Reshaping a minibinder for a bacterial enoyl-(acyl carrier protein) reductase

The target is a bacterial enoyl-(acyl carrier protein) reductase: MPDYAAAKGAIQAYTYSLAIQLAKRGIRVNGVAPGPIRTPLIVSSFRGEKLARFGHDTLLGRAGEPAEVAPAYVYLASRDARYVTGQFLHINGGSHIGG

The starting binder, our first baseline, is: MPYFFEFIEGDNIMLIAPESPEQVKLLKEAVKNMPPEDEIIKRFKEAVENFDPEDFSNLPVSVVALQ

Folding the sequences together gives this model.
């Protein structure tokens, strides 16, 4: 189903398109793409060695914690990010490199 | 008064930060004009239409609940 893969990329494309449309009105539009994060769902769904290995193939060699993603969200919503729009912040321990 | 609208689809989170009731109105107008070309856009348009900036949703709670 090629539309499902395109649909997941579509959120990023909508972020960029809306940022362009809304910039003149002073509205910033950004996004966050987390990598492997040890959420309650992950902790309850994975067991033993699989849980211990979760996130180990990232450049930082571990999964992130929810508290390590939250600051990006707060920053993008804050006035400290007033020069930031149309950007997708990857908080992922280096599992994806680049823009 | 800070206004935050968030939309979560899969692992990705879109964050829109209007800074006034007028900007919320402008956001809703811009999104209303988007063509409803797929289910994600339809859900996004509905979420924006129902966005109430007087609702006290907390941004850190939403991020902690990443799925």
């Amino acid at each position: 189903m090629p539309d499902y893969a395109a649909a997941k990329g579509a959120i990023q494309a909508y972020t960029y398109s809306l940022a362009i449309q809304l910039a003149k009105r002073g509205i910033r539009v950004n996004g966050v793409a987390p990598g492997p994060i040890r959420t309650p769902l992950i902790v309850s769904s994975f067991r033993g060695e699989k849980l211990a290995r979760f996130g180990h193939d990232t450049l930082l060699g571990r999964a992130g914690e929810p508290a390590e993603v939250a600051p990006a969200y707060v920053y993008l919503a804050s006035r400290d990010a007033r020069y930031v729009t149309g950007q997708f912040l990857h908080i992922n321990g280096g599992s994806h490199i680049g823009g | 008064m800070p206004y935050f609208f968030e939309f979560i689809e899969g692992d990705n989170i879109m964050l829109i930060a209007p800074e006034s009731p007028e900007q919320v109105k402008l956001l809703k107008e811009a999104v209303k004009n988007m063509p409803p070309e797929d289910e994600i856009i339809k859900r996004f348009k509905e979420a924006v239409e129902n966005f109430d900036p007087e609702d006290f949703s907390n941004l850190p709670v939403s991020v902690v609940a990443l799925q």

Every structure and binding outcome here is a computed prediction, and nothing has been measured.

Problem: Is this binder improved by A30V?

Solution: It appears not; predicted binding is about the same, and the baseline stays. In the binder's first helix, A30 only grazes target L22. The larger valine packs against that leucine, without evident benefit.

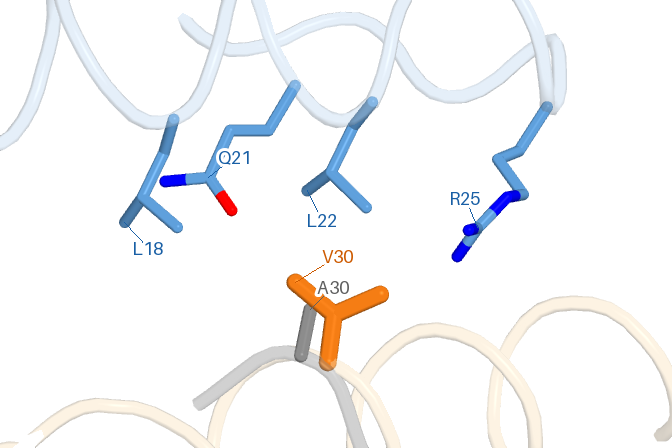
A30V beside target L18, Q21, L22 and R25, with the old side chain gray, the new one orange and target residues blue. Here and below, any dashes link polar atoms that lie close in one sampled model; the text counts only contacts that most of the models share.

Problem: The E6Q+L15W+V31S variant and the baseline are predicted to bind about equally. True or false?

Solution: False; the variant fares far worse, with no reliable placement on the target. Binder L15, on the second strand, makes a backbone hydrogen bond with target N30 and rests against Y73 and L76, where tryptophan may be too bulky. Binder E6 has no steady contact and V31 only brushes target L18, but their swaps could also contribute.

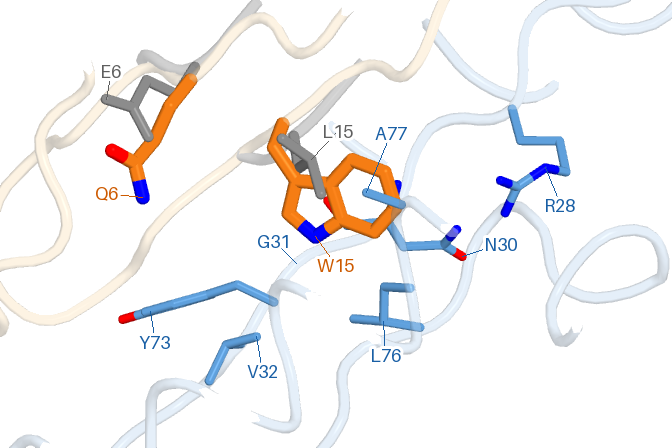
L15W and E6Q, with target N30, Y73 and L76.

Problem: Does F4M+D11V+N12I retain, exceed or fall short of the baseline's predicted binding?

Solution: It falls far short, and no convincing complex forms. In the baseline, binder F4 meets target A77, loop residue D11 skims target V32 and P34, and binder N12 touches target I11 and F88. Aspartate and asparagine suit tight turns, so branched, greasy replacements might distort the entry to the second strand.

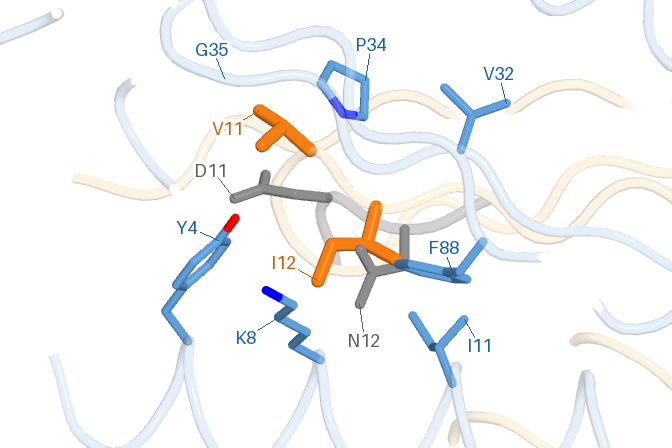
N12I and D11V, with target I11, V32, P34 and F88.

Problem: Thinking about A17H+Q23V+V31Y for the binder. Worth it?

Solution: Probably not; predicted binding drops sharply and the pose becomes uncertain. Binder A17 shares a backbone hydrogen bond with target R28, while Q23, in the binder's first helix, bonds to the backbone of target R25. Valine's side chain cannot do that, and the new rings at 17 and 31 may crowd their surroundings.

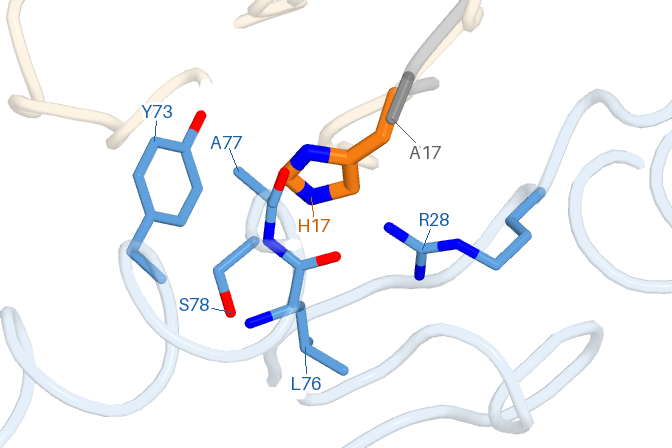
A17H laid onto the baseline pose, near target R28, L76 and A77.

Problem: Is this binder improved by F4V+F7H+D11Y?

Solution: It appears not; modelled binding is far worse, with no dependable pose. The binder's first strand gives up the phenylalanines that touch target A77 and I11, and the following loop gains a bulky tyrosine. Lost hydrophobic packing is one possible cause.

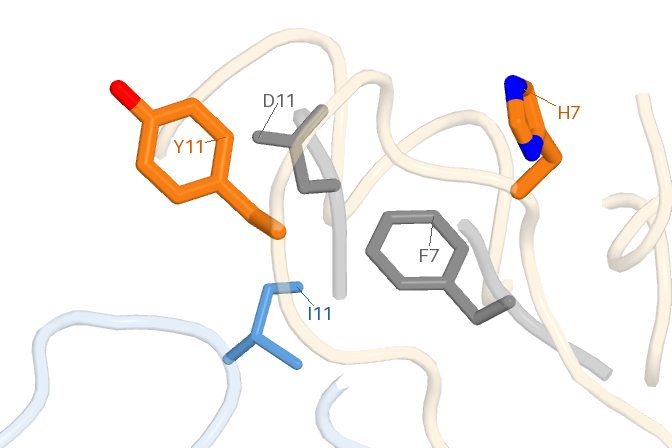
D11Y and F7H, with target I11.

Problem: F7V+E19W+Q23S leaves predicted binding about unchanged. True or false?

Solution: False; it is far worse, and the binder's position is unresolved. Valine may not reach target I11 as binder F7 does, and serine may be too short for Q23's bond to target R25. Binder E19, in a loop, only grazes target R79 beforehand.

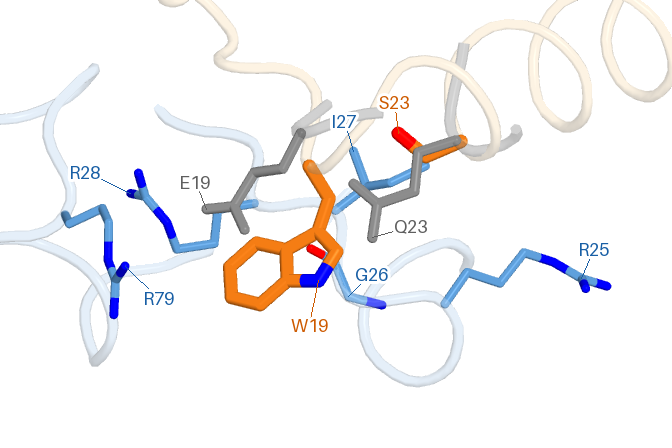
E19W and Q23S laid onto the baseline pose, with target R25, I27 and R79.

Problem: Determine whether F7R+D11Y+I41F retains, exceeds or falls short of the baseline's predicted binding.

Solution: It falls far short, without a credible docking. Arginine puts a charge where binder F7 meets the nonpolar target I11, plausibly a poor match. The loop swap, or the ring replacing binder I41 against target Y14, could also be responsible.

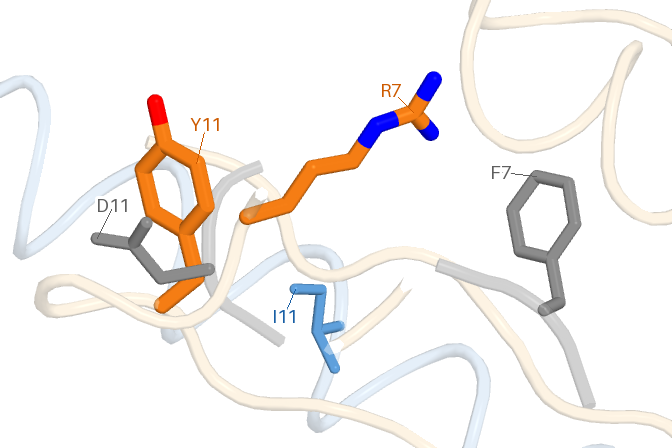
D11Y and F7R, with target I11.

Problem: Is L59H worth making?

Solution: Not for binding; no change is expected. Neither leucine nor histidine in this binder loop holds a steady contact with the target. The starting design remains the baseline.

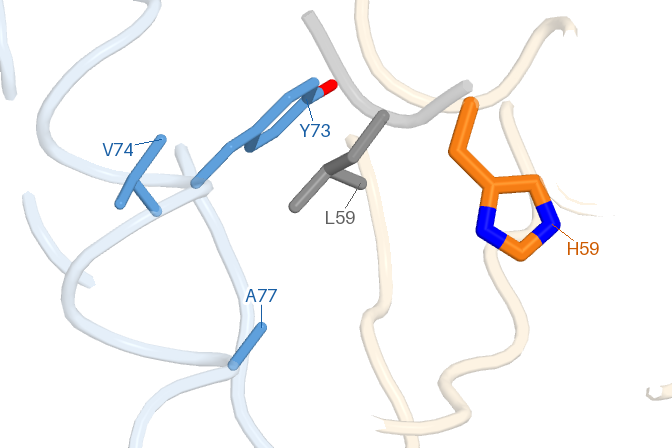
L59H, with target Y73, V74 and A77.

Problem: Is this binder improved by I13V+L26D+I40M?

Solution: It appears so; predicted binding rises, and all three swaps enter the baseline. Binder V13 keeps isoleucine's backbone bond to target V32 and its packing against Y73. In the first helix, binder D26 still lies against target R25 but adds a salt bridge. In the second, flexible M40 touches target A10, I11 and Y14, where isoleucine meets A7 and Y14.

The charge pairing is an appealing explanation, though no swap is isolated. Elsewhere, binder L66 gains target P66, while binder F7 loosens from target I11 and binder D38 loses its hydrogen bond to target Y14.

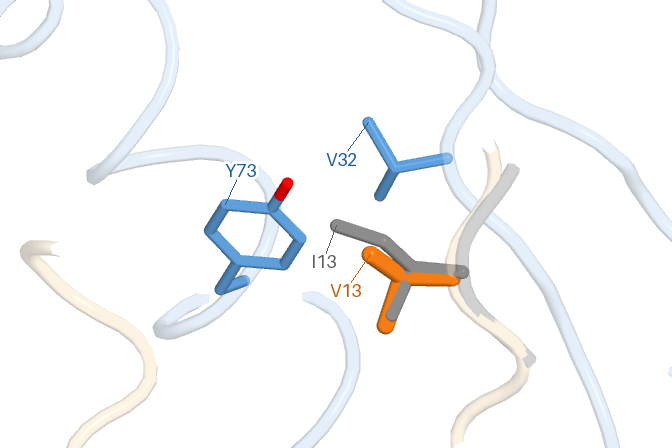
I13V beside target V32 and Y73.

Problem: V13A+M14A+Q67F and the baseline are predicted to bind about equally. True or false?

Solution: False; the variant is far worse and cannot be placed reliably. Binder M14 nestles among target I11, Y14, T15, L18 and V29, and binder V13 leans on target Y73. Alanines probably hollow out this hydrophobic center. The binder's terminal Q67 has no lasting contact to lose.

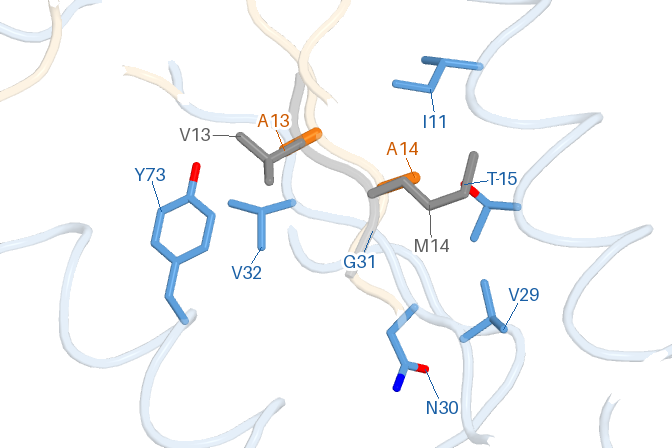
M14A and V13A, with target I11, T15, V29 and Y73.

Problem: Does Q67E retain, exceed or fall short of the baseline's predicted binding?

Solution: It retains it, and the baseline stands. Neither residue engages the target steadily, so the added charge presumably lacks a partner. Binder L66 slips off target V69 at no apparent cost.

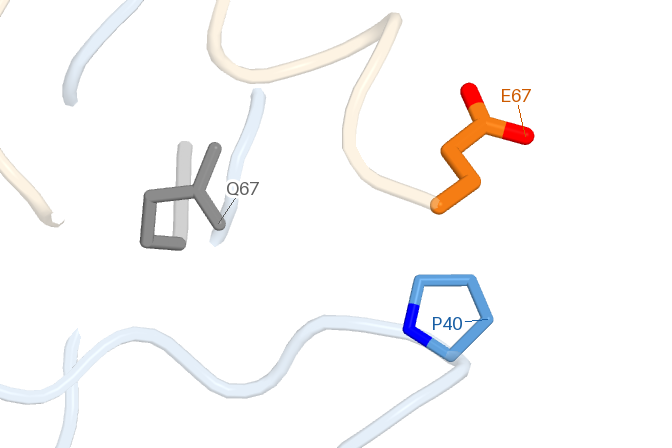
Q67E near target P40, with the old binder laid onto the new pose.

Problem: Thinking about F7L. Worth it?

Solution: Probably, yes; a gain in binding is predicted, and L7 joins the baseline. By now binder F7 only brushes target I11, whereas leucine packs against it, suggesting a better hydrophobic fit. Binder E9 gains a hydrogen bond to that residue's backbone, and binder D11 and A30 settle against target P34 and L22. In exchange, binder N12, A17 and F44 lose their respective contacts with target I11, R28 and L18.

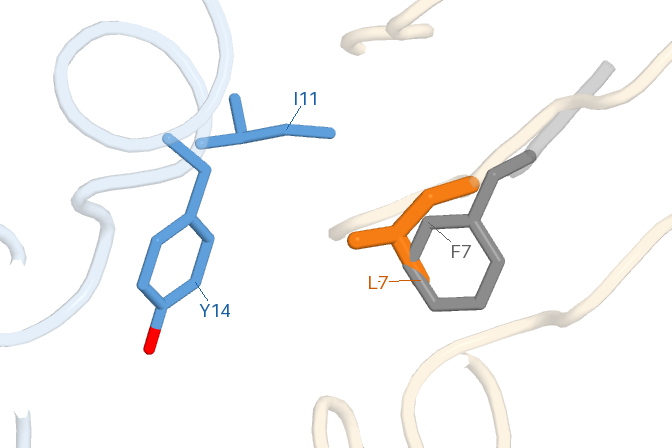
F7L beside target I11 and Y14.

Problem: Is this binder improved by I8R?

Solution: It appears not; predicted binding worsens. On the binder's first strand, I8 skims target I11, and arginine merely skims target Y73 instead. These faint contacts do not explain the decline.

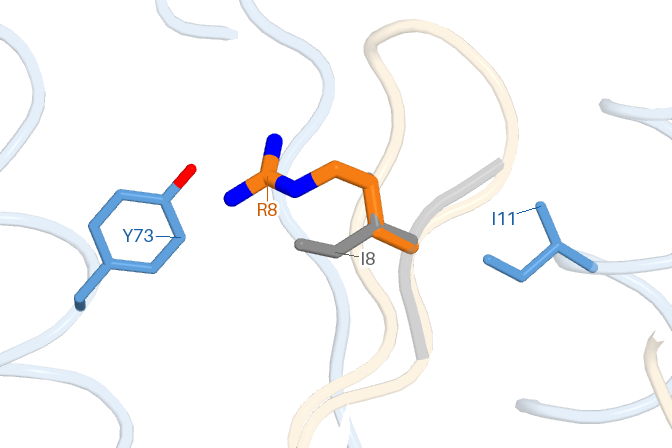
I8R, with target I11 and Y73.

Problem: I8Y+L15F+Q23M matches the baseline's predicted binding. True or false?

Solution: False; it is far worse. Binder F15 keeps the backbone bond to target N30 and the contact with Y73, but trades L76 and A77 for V32. Binder M23 still touches target I27 but loses glutamine's hydrogen bonds to the R25 and G26 backbone. Either change could hurt, while binder position 8 still only grazes target I11.

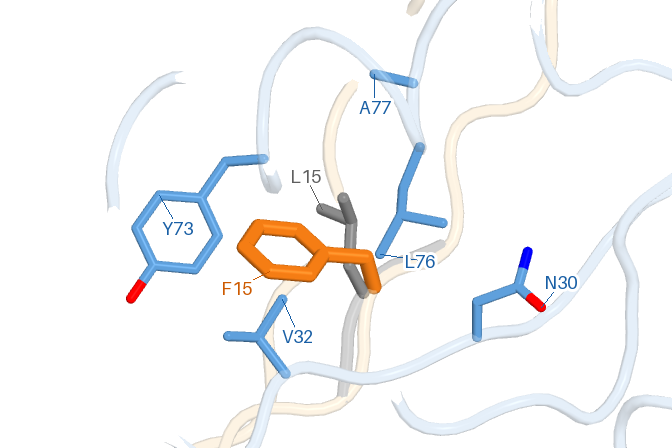
L15F among target N30, V32, Y73, L76 and A77.

Problem: Determine whether A17T+A30V+I41Q retains, exceeds or falls short of the baseline's predicted binding.

Solution: It exceeds it and becomes the baseline. Binder T17 and Q41 keep their predecessors' contacts with target A77 and Y14, while binder V30 reaches target Q21 as well as L22. Binder L7 and L27 gain target Y14 and L22, and binder E29 forms a salt bridge with target R25, although binder F4 and M34 let go of target A77 and Y14. The first helix may be better seated, but A30V alone is neutral in the starting design, so it cannot simply take the credit.

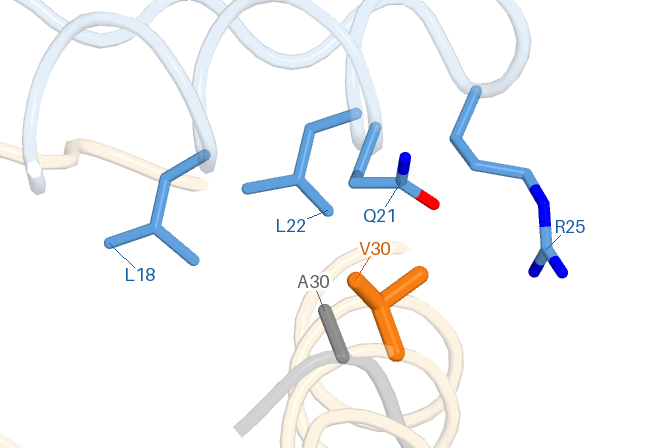
A30V beside target L18, Q21, L22 and R25.

Problem: Is P2N+N12A+I16V worth making?

Solution: Probably not; binding is predicted to fall. Binder N2 bonds to the backbone of target A77, which proline only brushes. Binder position 12 shifts from target A33 to K8, and binder V16 still meets target V29. Contacts are also gained elsewhere, so the cause of the drop is unclear.

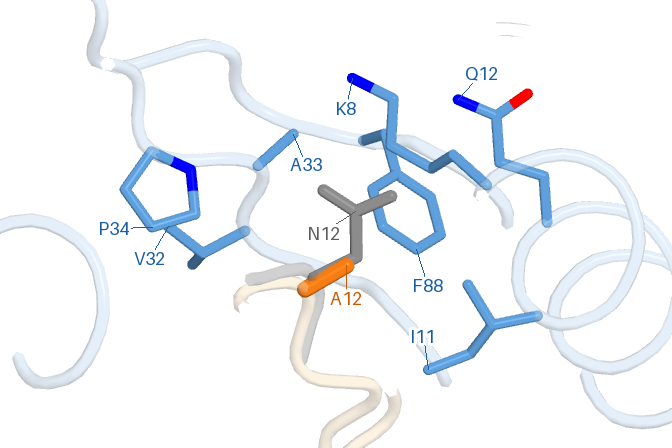
N12A, with target K8, I11 and A33.

The best design is the start plus F7L+I13V+A17T+L26D+A30V+I40M+I41Q, predicted to bind far better and with a confidently modelled interface: MPYFFELIEGDNVMLITPESPEQVKDLKEVVKNMPPEDEMQKRFKEAVENFDPEDFSNLPVSVVALQ

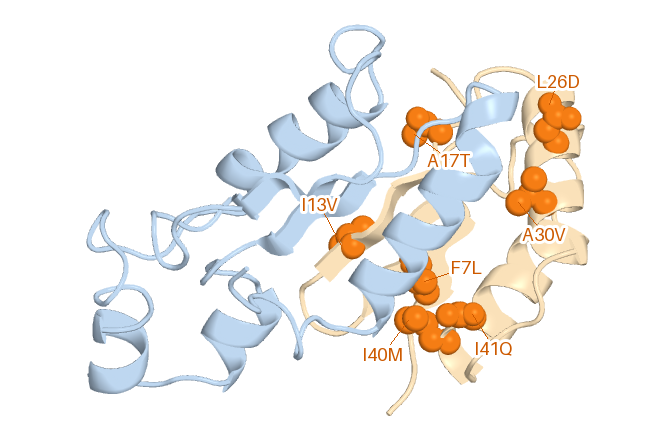
The final complex, with the target pale blue, the binder pale orange and side chains changed from the start as orange spheres.

The predictions favor a binder strand that pairs with the backbone of target N30 and V32 and carries medium-sized hydrophobic side chains, as binder V13, M14 and L15 do. Around target I11 and Y14 they favor leucine at binder position 7, the only gain traced to a single swap, with M40 alongside. The favored first helix offers Q23 to the target's loop backbone, acidic D26 and E29 to target R25, and nonpolar L27 and V30 to target L22.

They disfavor arginine at binder position 8. On evidence from combined swaps only, they also discourage alanines at 13 and 14, aromatics at 15, polar residues at 7, and replacing D11, N12 or Q23.